# Fitting an antibody to a RelE-family toxin

How does an antibody hold a surface where greasy and charged side chains sit side by side? That was the problem posed by this RelE-family toxin from the Microgenomates group. Its site mixed phenylalanines and leucines, which favor burial, with lysines, arginine and aspartate, which are costly to bury without a partner.

The target sequence: MKVIYHPEVDKTIRDLSNKENSRVVKVVDFFESSKFLLDQKYLKKIMKGLWELRAGRYRLLFGISGGNAIVTRLFLKKTQKTPDREIKLAIKRLNEYEQ

The starting antibody Fv: VH: EVQLQESGPSLVKPSQTLSLTCSVTGDSITILSWNWIRKFPGNKLEYMGYITDDGDTGYSPSLKSRISITRDTSKNQHYLQLNSVTSEDTATYYCASLGSDDSDAGVYWGQGTTLTVSS VL: DIVMTQSHKFMSTSVGHRVSITCKASQDIDGWLAWYQQKPGQSPKLLIYWASTRYTGVPDRFTGSGSGTDFTLTISNVQSEDLADYFCQQYYGDISTFGGGTKLEIK

The two are predicted to dock like this:
Amino acid sequence: MKVIYHPEVDKTIRDLSNKENSRVVKVVDFFESSKFLLDQKYLKKIMKGLWELRAGRYRLLFGISGGNAIVTRLFLKKTQKTPDREIKLAIKRLNEYEQ
Amino acid sequence: EVQLQESGPSLVKPSQTLSLTCSVTGDSITILSWNWIRKFPGNKLEYMGYITDDGDTGYSPSLKSRISITRDTSKNQHYLQLNSVTSEDTATYYCASLGSDDSDAGVYWGQGTTLTVSS
Amino acid sequence: DIVMTQSHKFMSTSVGHRVSITCKASQDIDGWLAWYQQKPGQSPKLLIYWASTRYTGVPDRFTGSGSGTDFTLTISNVQSEDLADYFCQQYYGDISTFGGGTKLEIK
Repeated sequence: MKVIYHPEVDKTIRDLSNKENSRVVKVVDFFESSKFLLDQKYLKKIMKGLWELRAGRYRLLFGISGGNAIVTRLFLKKTQKTPDREIKLAIKRLNEYEQ
Repeated sequence: EVQLQESGPSLVKPSQTLSLTCSVTGDSITILSWNWIRKFPGNKLEYMGYITDDGDTGYSPSLKSRISITRDTSKNQHYLQLNSVTSEDTATYYCASLGSDDSDAGVYWGQGTTLTVSS
Repeated sequence: DIVMTQSHKFMSTSVGHRVSITCKASQDIDGWLAWYQQKPGQSPKLLIYWASTRYTGVPDRFTGSGSGTDFTLTISNVQSEDLADYFCQQYYGDISTFGGGTKLEIK
């Protein structure tokens, strides 16, 4: 399984500080190798077909398409609950990778 | 080649504080979390708690008033402290880590260290 | 706490036979279930995670199945080196819990 970033997420990752980028990349790389060996401190199921990867204060929403994890949102956690707008946009972007 | 090793006393008196160290040696590996588990004489396993690489901790409800897990990242060491021990804390103590190199994730366990609480 | 129950403390079998070890969770844990093997004098070794995914280096004769609350570890073509304690573990919660263990004896 490989992690693929939506173009807007890729831009966001490149704009992070070196420290923030390193933390996000570390957890993403770990997910690529471990998948569901990660527990819910790092990996949470939001709903059927949508997952949340947790990297410090950052959250990455992704779905599985074609055997790959498609990351469609990256955002800074402001509250404990994932905002509905983030979920809706993540799903909308996942539809671009439907197959 | 990655090795975890528990160290500390083998005997502690009731009401004292148990202190154990987990050390990592061997090849370079990225560790996400450190965990402490113990096995009682009756062959029951108990998950005690964790510390993450960014310092977040969580403890078993049965232990949360007595337990502390800390780390020293410069030494690649993590520590278990359990206060006010009784004979019911006699067990083999393991540290375990969730870690990854470039291509493989893994769960690594120490050899275990047996601690007896006796007066 | 999520209680994990292994209903059989002991099981006995012969080389070449098939054995199934069961584990039941007190609540739905989806697929966050692992199986560990612990041989005498050794540390626990991970066999299965995510209910059915075989850990690296684990022989194909070990298979995990189930989801939700009912889980099974099946050992086909049992070998003499499979003499061990077997534990299920939920890692659905931040704080994991283990089943009581099943000792497999080879006769």

All structures and binding effects here were computed, and none was measured. I label antibody residues VH or VL, numbered sequentially along each chain; unlabelled residues belong to the target. Each mutant was compared with the parent sequence, meaning the best design up to that point.

## VH T52I and VL S96R

VH T52, in CDR-H2, rested against Y42, while VL S96, in CDR-L3, had no steady partner. For this double mutant, predicted affinity rose relative to the parent sequence, and both mutations were carried forward.

The isoleucine stayed on Y42, and the arginine formed a salt bridge with D39. VH D53 gained a hydrogen bond to Y42, and VH D54 and VH D56 paired with R54. Greasier packing, charge pairing or both may have helped.

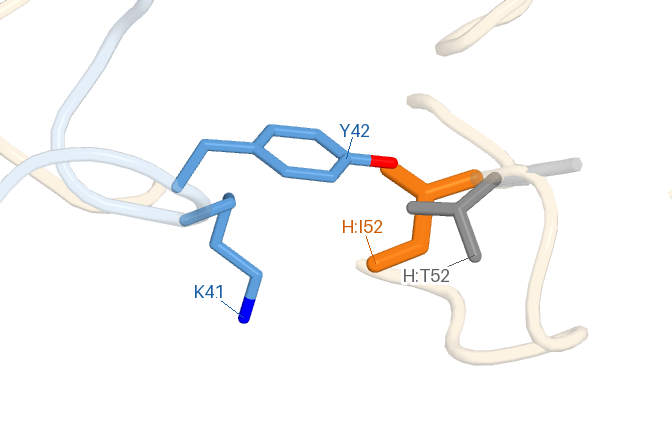
VH T52I beside K41 and Y42, with the old side chain gray, the new one orange and target residues blue. Dashes in these pictures mark polar contacts in a single prediction; only those that persist from model to model count as bonds in the text.

## VH L98R

VH L98, in CDR-H3, lay against F30, L37 and L38. Introducing arginine sharply lowered predicted affinity. No reliable pose emerged, probably because this hydrophobic patch was a poor place to bury a charge.

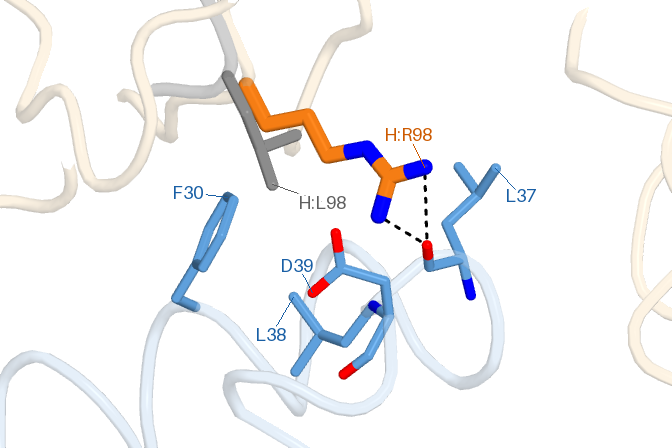
VH L98R with F30, L37, L38 and D39.

## VH Y50E, VH A105F and VL W50E

These mutations altered VH Y50, which touched K41; VH A105, which touched F30, S33 and S34; and VL W50, which touched F36 and W51. The modelled grip was greatly loosened.

The antibody could not be placed with confidence. Trading two aromatic rings for acids, or crowding the alanine's spot, could have been responsible.

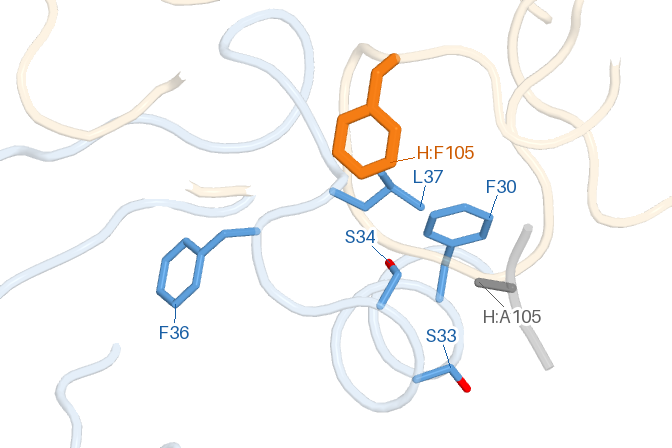
VH A105F, overlaid on the earlier pose, with F30, S33 and S34.

## VH L32I and VH S33Y

In CDR-H1, VH L32 contacted K26, F30 and Y42, with a backbone hydrogen bond to Y42, while VH S33 made no lasting contact. The prediction for this pair was much weaker binding than the parent sequence's.

The pose was uncertain. The bulky tyrosine may have crowded the loop, although this mutant alone could not separate the two mutations.

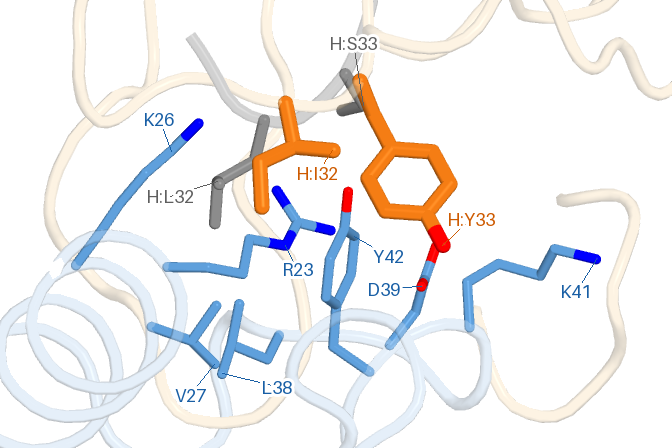
VH L32I and VH S33Y, overlaid on the earlier pose, near K26, L38, D39 and Y42.

## VH I52V, VH A105N and VL Y91L

VH I52 touched Y42, and VH A105 sat against F30, S33 and S34. VL Y91 leaned on D39 and hydrogen-bonded to the F36 backbone. Once these mutations were made, the predicted interaction was severely undermined.

There was no dependable structure to inspect. Leucine could not supply the tyrosine's hydrogen bond, which suggested one possible cause.

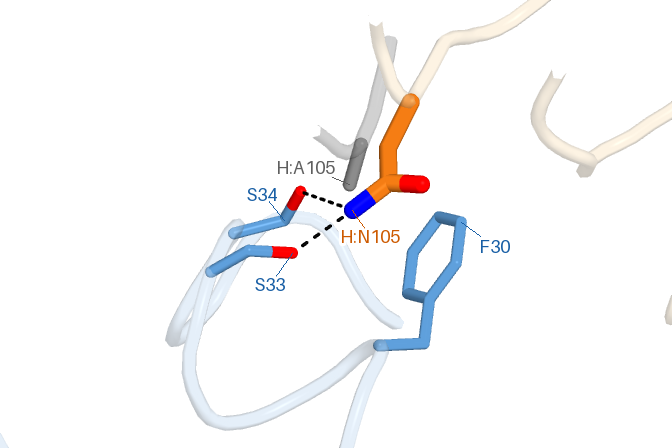
VH A105N with F30, S33 and S34.

## VH S103N, VL W32Y and VL R96S

VH S103 grazed S33, VL W32 in CDR-L1 covered D39, Q40, L43 and W51, and VL R96 paired with D39. For this mutant, computed affinity fell far below that of the parent sequence.

The asparagine still grazed S33. The tyrosine kept D39 and Q40 and hydrogen-bonded to the L43 backbone, but lost W51, and the serine left D39. The smaller ring and the missing salt bridge were both plausible costs.

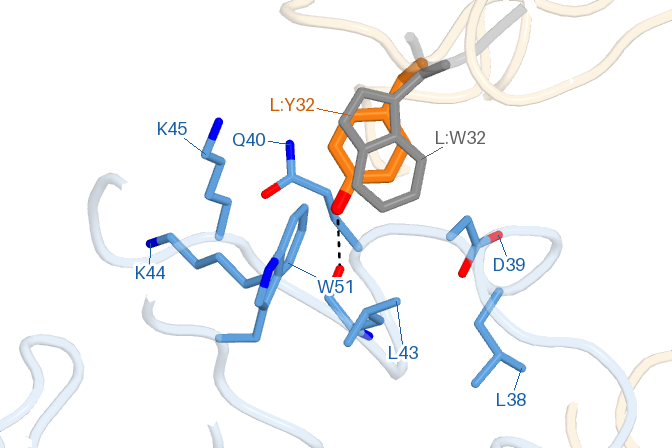
VL W32Y with D39, Q40, L43 and W51.

## VH D53E

VH D53, in CDR-H2, formed salt bridges with R23 and K26 and a hydrogen bond with Y42. Introducing glutamate kept predicted affinity about the same, so aspartate stayed.

Glutamate held both bridges, lay along K26 and made a backbone hydrogen bond with Y42. The flexible basic partners apparently accommodated either length of acid.

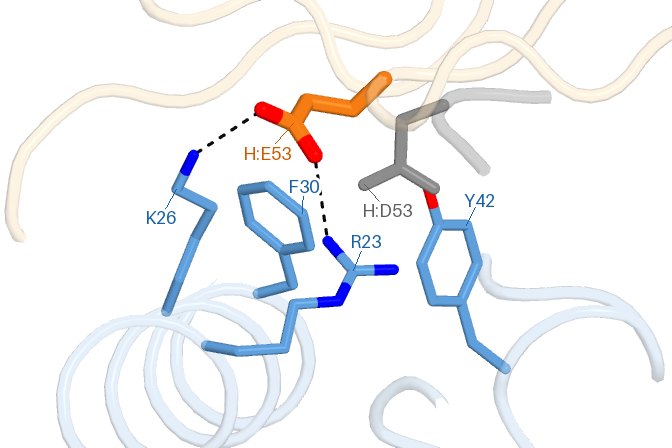
VH D53E with R23, K26, F30 and Y42.

## VH I52M

The antibody was altered at VH I52, against Y42, by a change to methionine. Its predicted grip was thereby loosened.

Methionine reached both K41 and Y42, and VL Y92 gained packing against Q40, but VH D56 lost its bridge to R54. That loss, or the cost of ordering a flexible side chain, may have outweighed the gains.

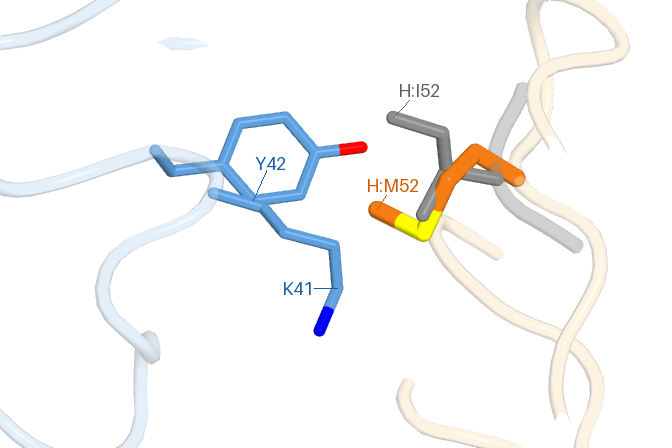
VH I52M with K41 and Y42.

## VL Y91L

Here VL Y91, the CDR-L3 residue that touched D39 and bonded to the F36 backbone, was changed alone. The computed verdict was greatly weakened binding.

Leucine still touched D39, but the hydrogen bond was gone. Both bridges to R54 also disappeared, with VH D54 turning to R23. The tyrosine's hydroxyl likely provided an anchor that packing could not replace.

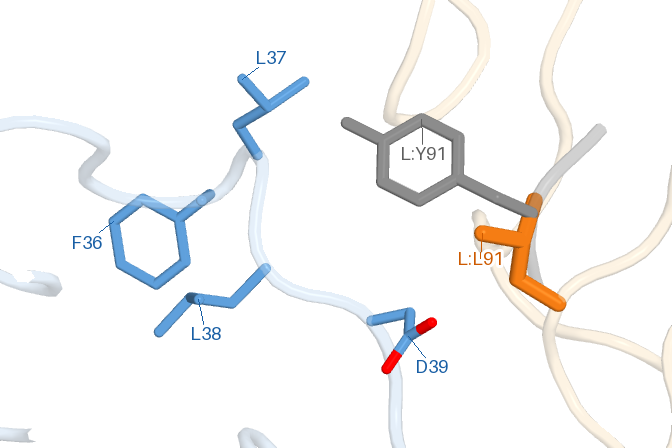
VL Y91L with F36, L37, L38 and D39.

## VH S103N and VL W32Q

VH S103 only brushed S33, whereas VL W32 spanned D39, Q40, L43 and W51. Once both were replaced, the modelled interaction was badly undermined.

The asparagine found no steady partner, and the glutamine merely skimmed L38, D39, Q40 and L43. VL R96 gained packing on D39, but VL W50 lost W51 and the R54 bridges broke. Losing tryptophan's broad face seemed the likelier cause, though it was not isolated.

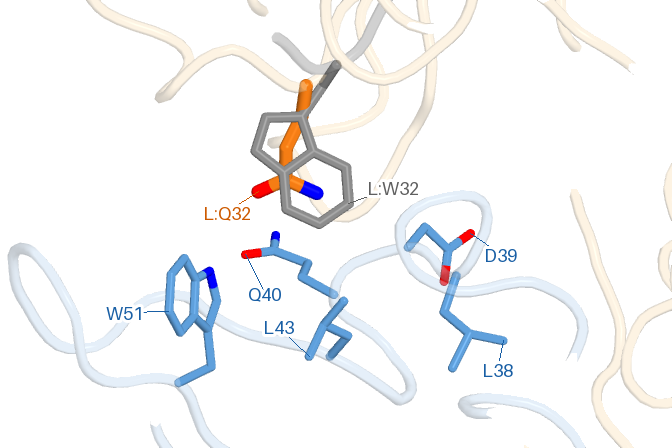
VL W32Q with L38, D39, Q40, L43 and W51.

## VH D56N, VH D104L and VH V107I

VH D56 paired with R54. In CDR-H3, VH D104 had no stable contact and VH V107 touched L37. For this mutant, predicted affinity rose, and it became the parent sequence.

The isoleucine remained on L37, while neither the asparagine nor the leucine steadily engaged the target. VH T30 gained F30, and VH D54 lost R54. These contacts did not explain the gain, but they suggested that the R54 bridges were dispensable.

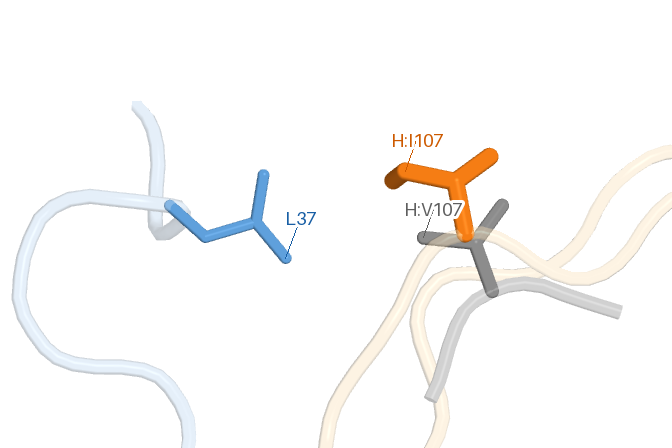
VH V107I with L37.

## VH Y50F and VH S103G

VH Y50, in CDR-H2, lay against K41, and VH S103, in CDR-H3, just reached S33. Introducing phenylalanine and glycine lowered expected affinity steeply.

No trustworthy pose remained. The missing hydroxyl or a floppier CDR-H3 could have been the cause.

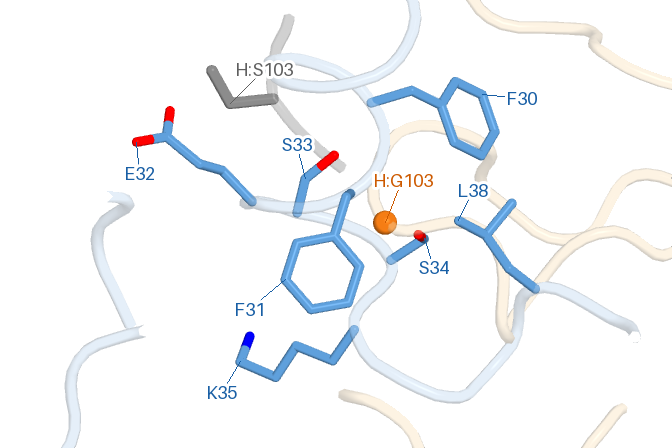
VH S103G, overlaid on the earlier pose, near E32, S33 and S34.

## VH T30M, VH I52V and VL W50Q

This mutant altered VH T30, against K26 and F30; VH I52, now against K41 and Y42; and VL W50, in CDR-L2, against F36 and W51. The computed grip became far looser.

Methionine kept both partners, but valine lost Y42 and glutamine lost W51. The VL D30 salt bridge to K45 vanished, as did the hydrogen bonds joining VL Y91 to F36 and VL D94 to K41. The smaller side chains may have unsettled the VL side of the interface.

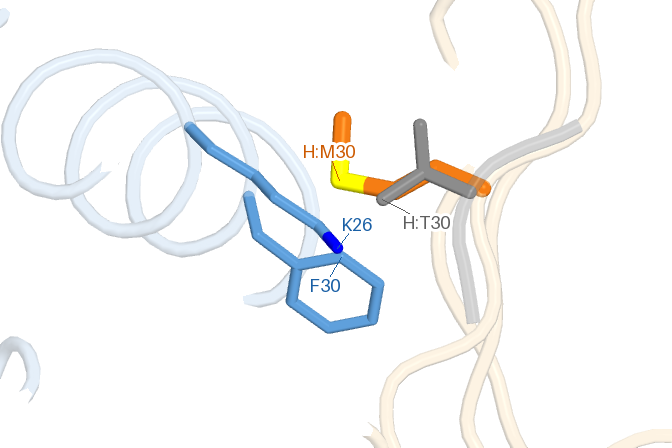
VH T30M with K26 and F30.

## VL Y49N

VL Y49, a framework residue, pressed against F36 and L37. With asparagine there, binding was predicted to be far weaker than in the parent sequence. No convincing pose was found; a short polar amide presumably could not cover those hydrophobic side chains as the ring had.

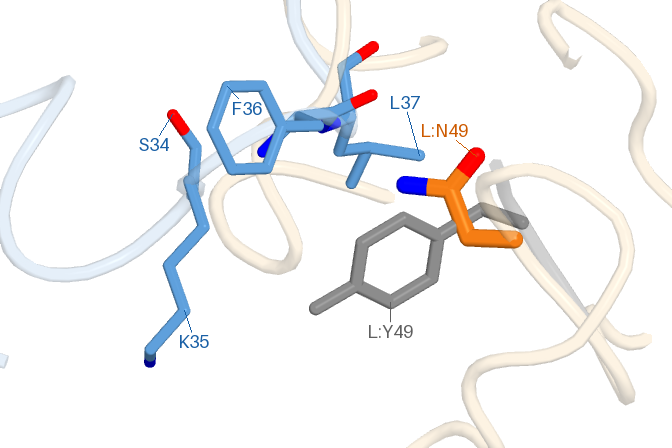
VL Y49N, overlaid on the earlier pose, near F36 and L37.

## VH L32I

VH L32, now touching F30 and Y42 and keeping its backbone hydrogen bond to Y42, was changed alone. Once isoleucine was in place, the predicted interaction was strengthened, and the mutation was kept.

Isoleucine preserved those contacts and added L38. VH D53 gained F30, and VH A105 formed a backbone-to-backbone hydrogen bond with S33, although VH T30 left K26 and F30, and VH L98 left F30. The different branching probably suited this hydrophobic patch. In hindsight, VH S33Y likely spoiled the earlier pair, though the parent sequence had since changed.

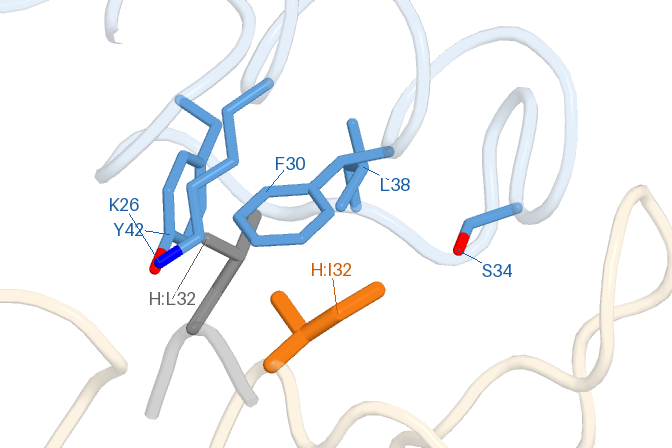
VH L32I with F30, L38 and Y42.

## VH S103N and VL R96S

VH S103 lightly touched E32 and S33, and VL R96 bridged to D39. For this mutant, predicted affinity fell steeply.

The asparagine brushed only S33, the serine lost D39, and the pose shifted. VH D53 lost R23, VH A105 its hydrogen bond to S33, and VL W32 its contact with D39. Removing the charge pair was the likelier cause, but VH S103N was never tested alone.

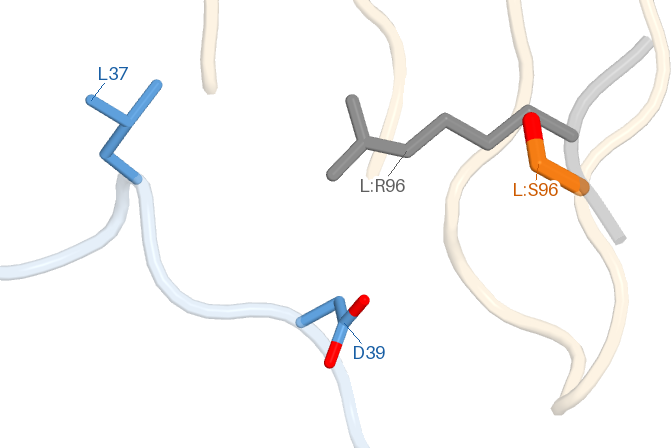
VL R96S with L37 and D39.

## VL R96Y

This time only VL R96, the salt-bridge partner of D39, changed. Introducing tyrosine greatly lowered modelled affinity. The pose could not be established, and the result suggested that a large neutral side chain was no substitute for arginine's charge.

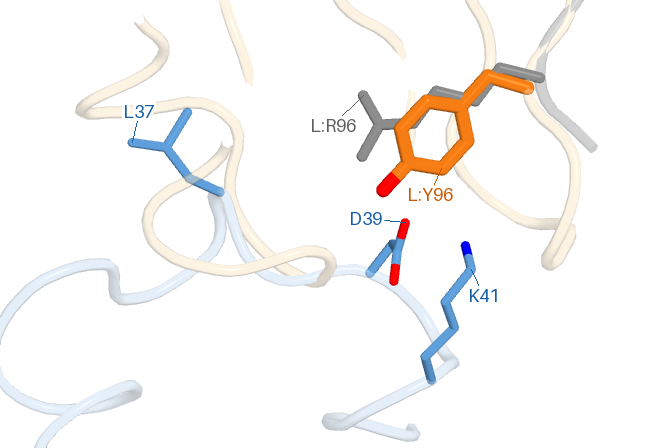
VL R96Y, overlaid on the earlier pose, with L37, D39 and K41.

## What this target wanted from a binder

The best design carried VH L32I, VH T52I, VH D56N, VH D104L, VH V107I and VL S96R. It was predicted to bind far better than the start, with a confidently modelled interface.

Its sequence: VH: EVQLQESGPSLVKPSQTLSLTCSVTGDSITIISWNWIRKFPGNKLEYMGYIIDDGNTGYSPSLKSRISITRDTSKNQHYLQLNSVTSEDTATYYCASLGSDDSLAGIYWGQGTTLTVSS VL: DIVMTQSHKFMSTSVGHRVSITCKASQDIDGWLAWYQQKPGQSPKLLIYWASTRYTGVPDRFTGSGSGTDFTLTISNVQSEDLADYFCQQYYGDIRTFGGGTKLEIK

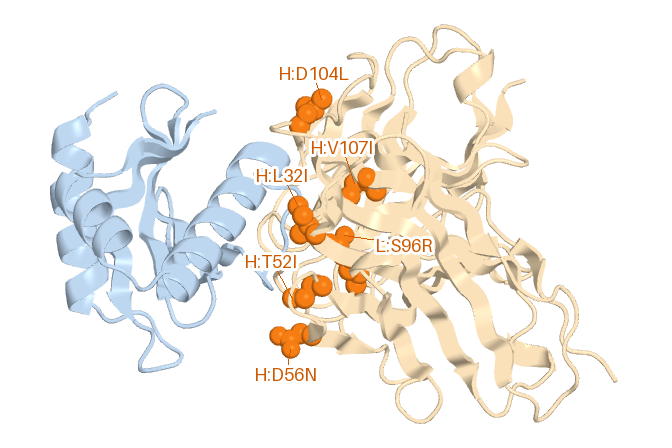
The final complex, with the target pale blue, the antibody pale orange and side chains that differ from the start as orange spheres.

So what should you take away? The predictions favored branched hydrophobic side chains on VH, with VH I32 against F30, L38 and Y42, VH I52 against K41 and Y42, and VH L98 against L37. On VL they favored aromatics: VL W32, VL Y49 and VL W50 together covered F36, L37, L43 and W51, and VL Y91 bonded to the F36 backbone.

They also favored matched charges, with VL R96 facing D39 and either acid at VH position 53 facing R23 and K26. VL D30 paired with K45 but was never varied. VH Y50 and the small VH A105 looked worth keeping, although they were changed only alongside other mutations.

The predictions argued against putting a charge into the hydrophobic patch, shrinking the VL aromatics, placing methionine at VH position 52, or leaving D39 without its positive partner.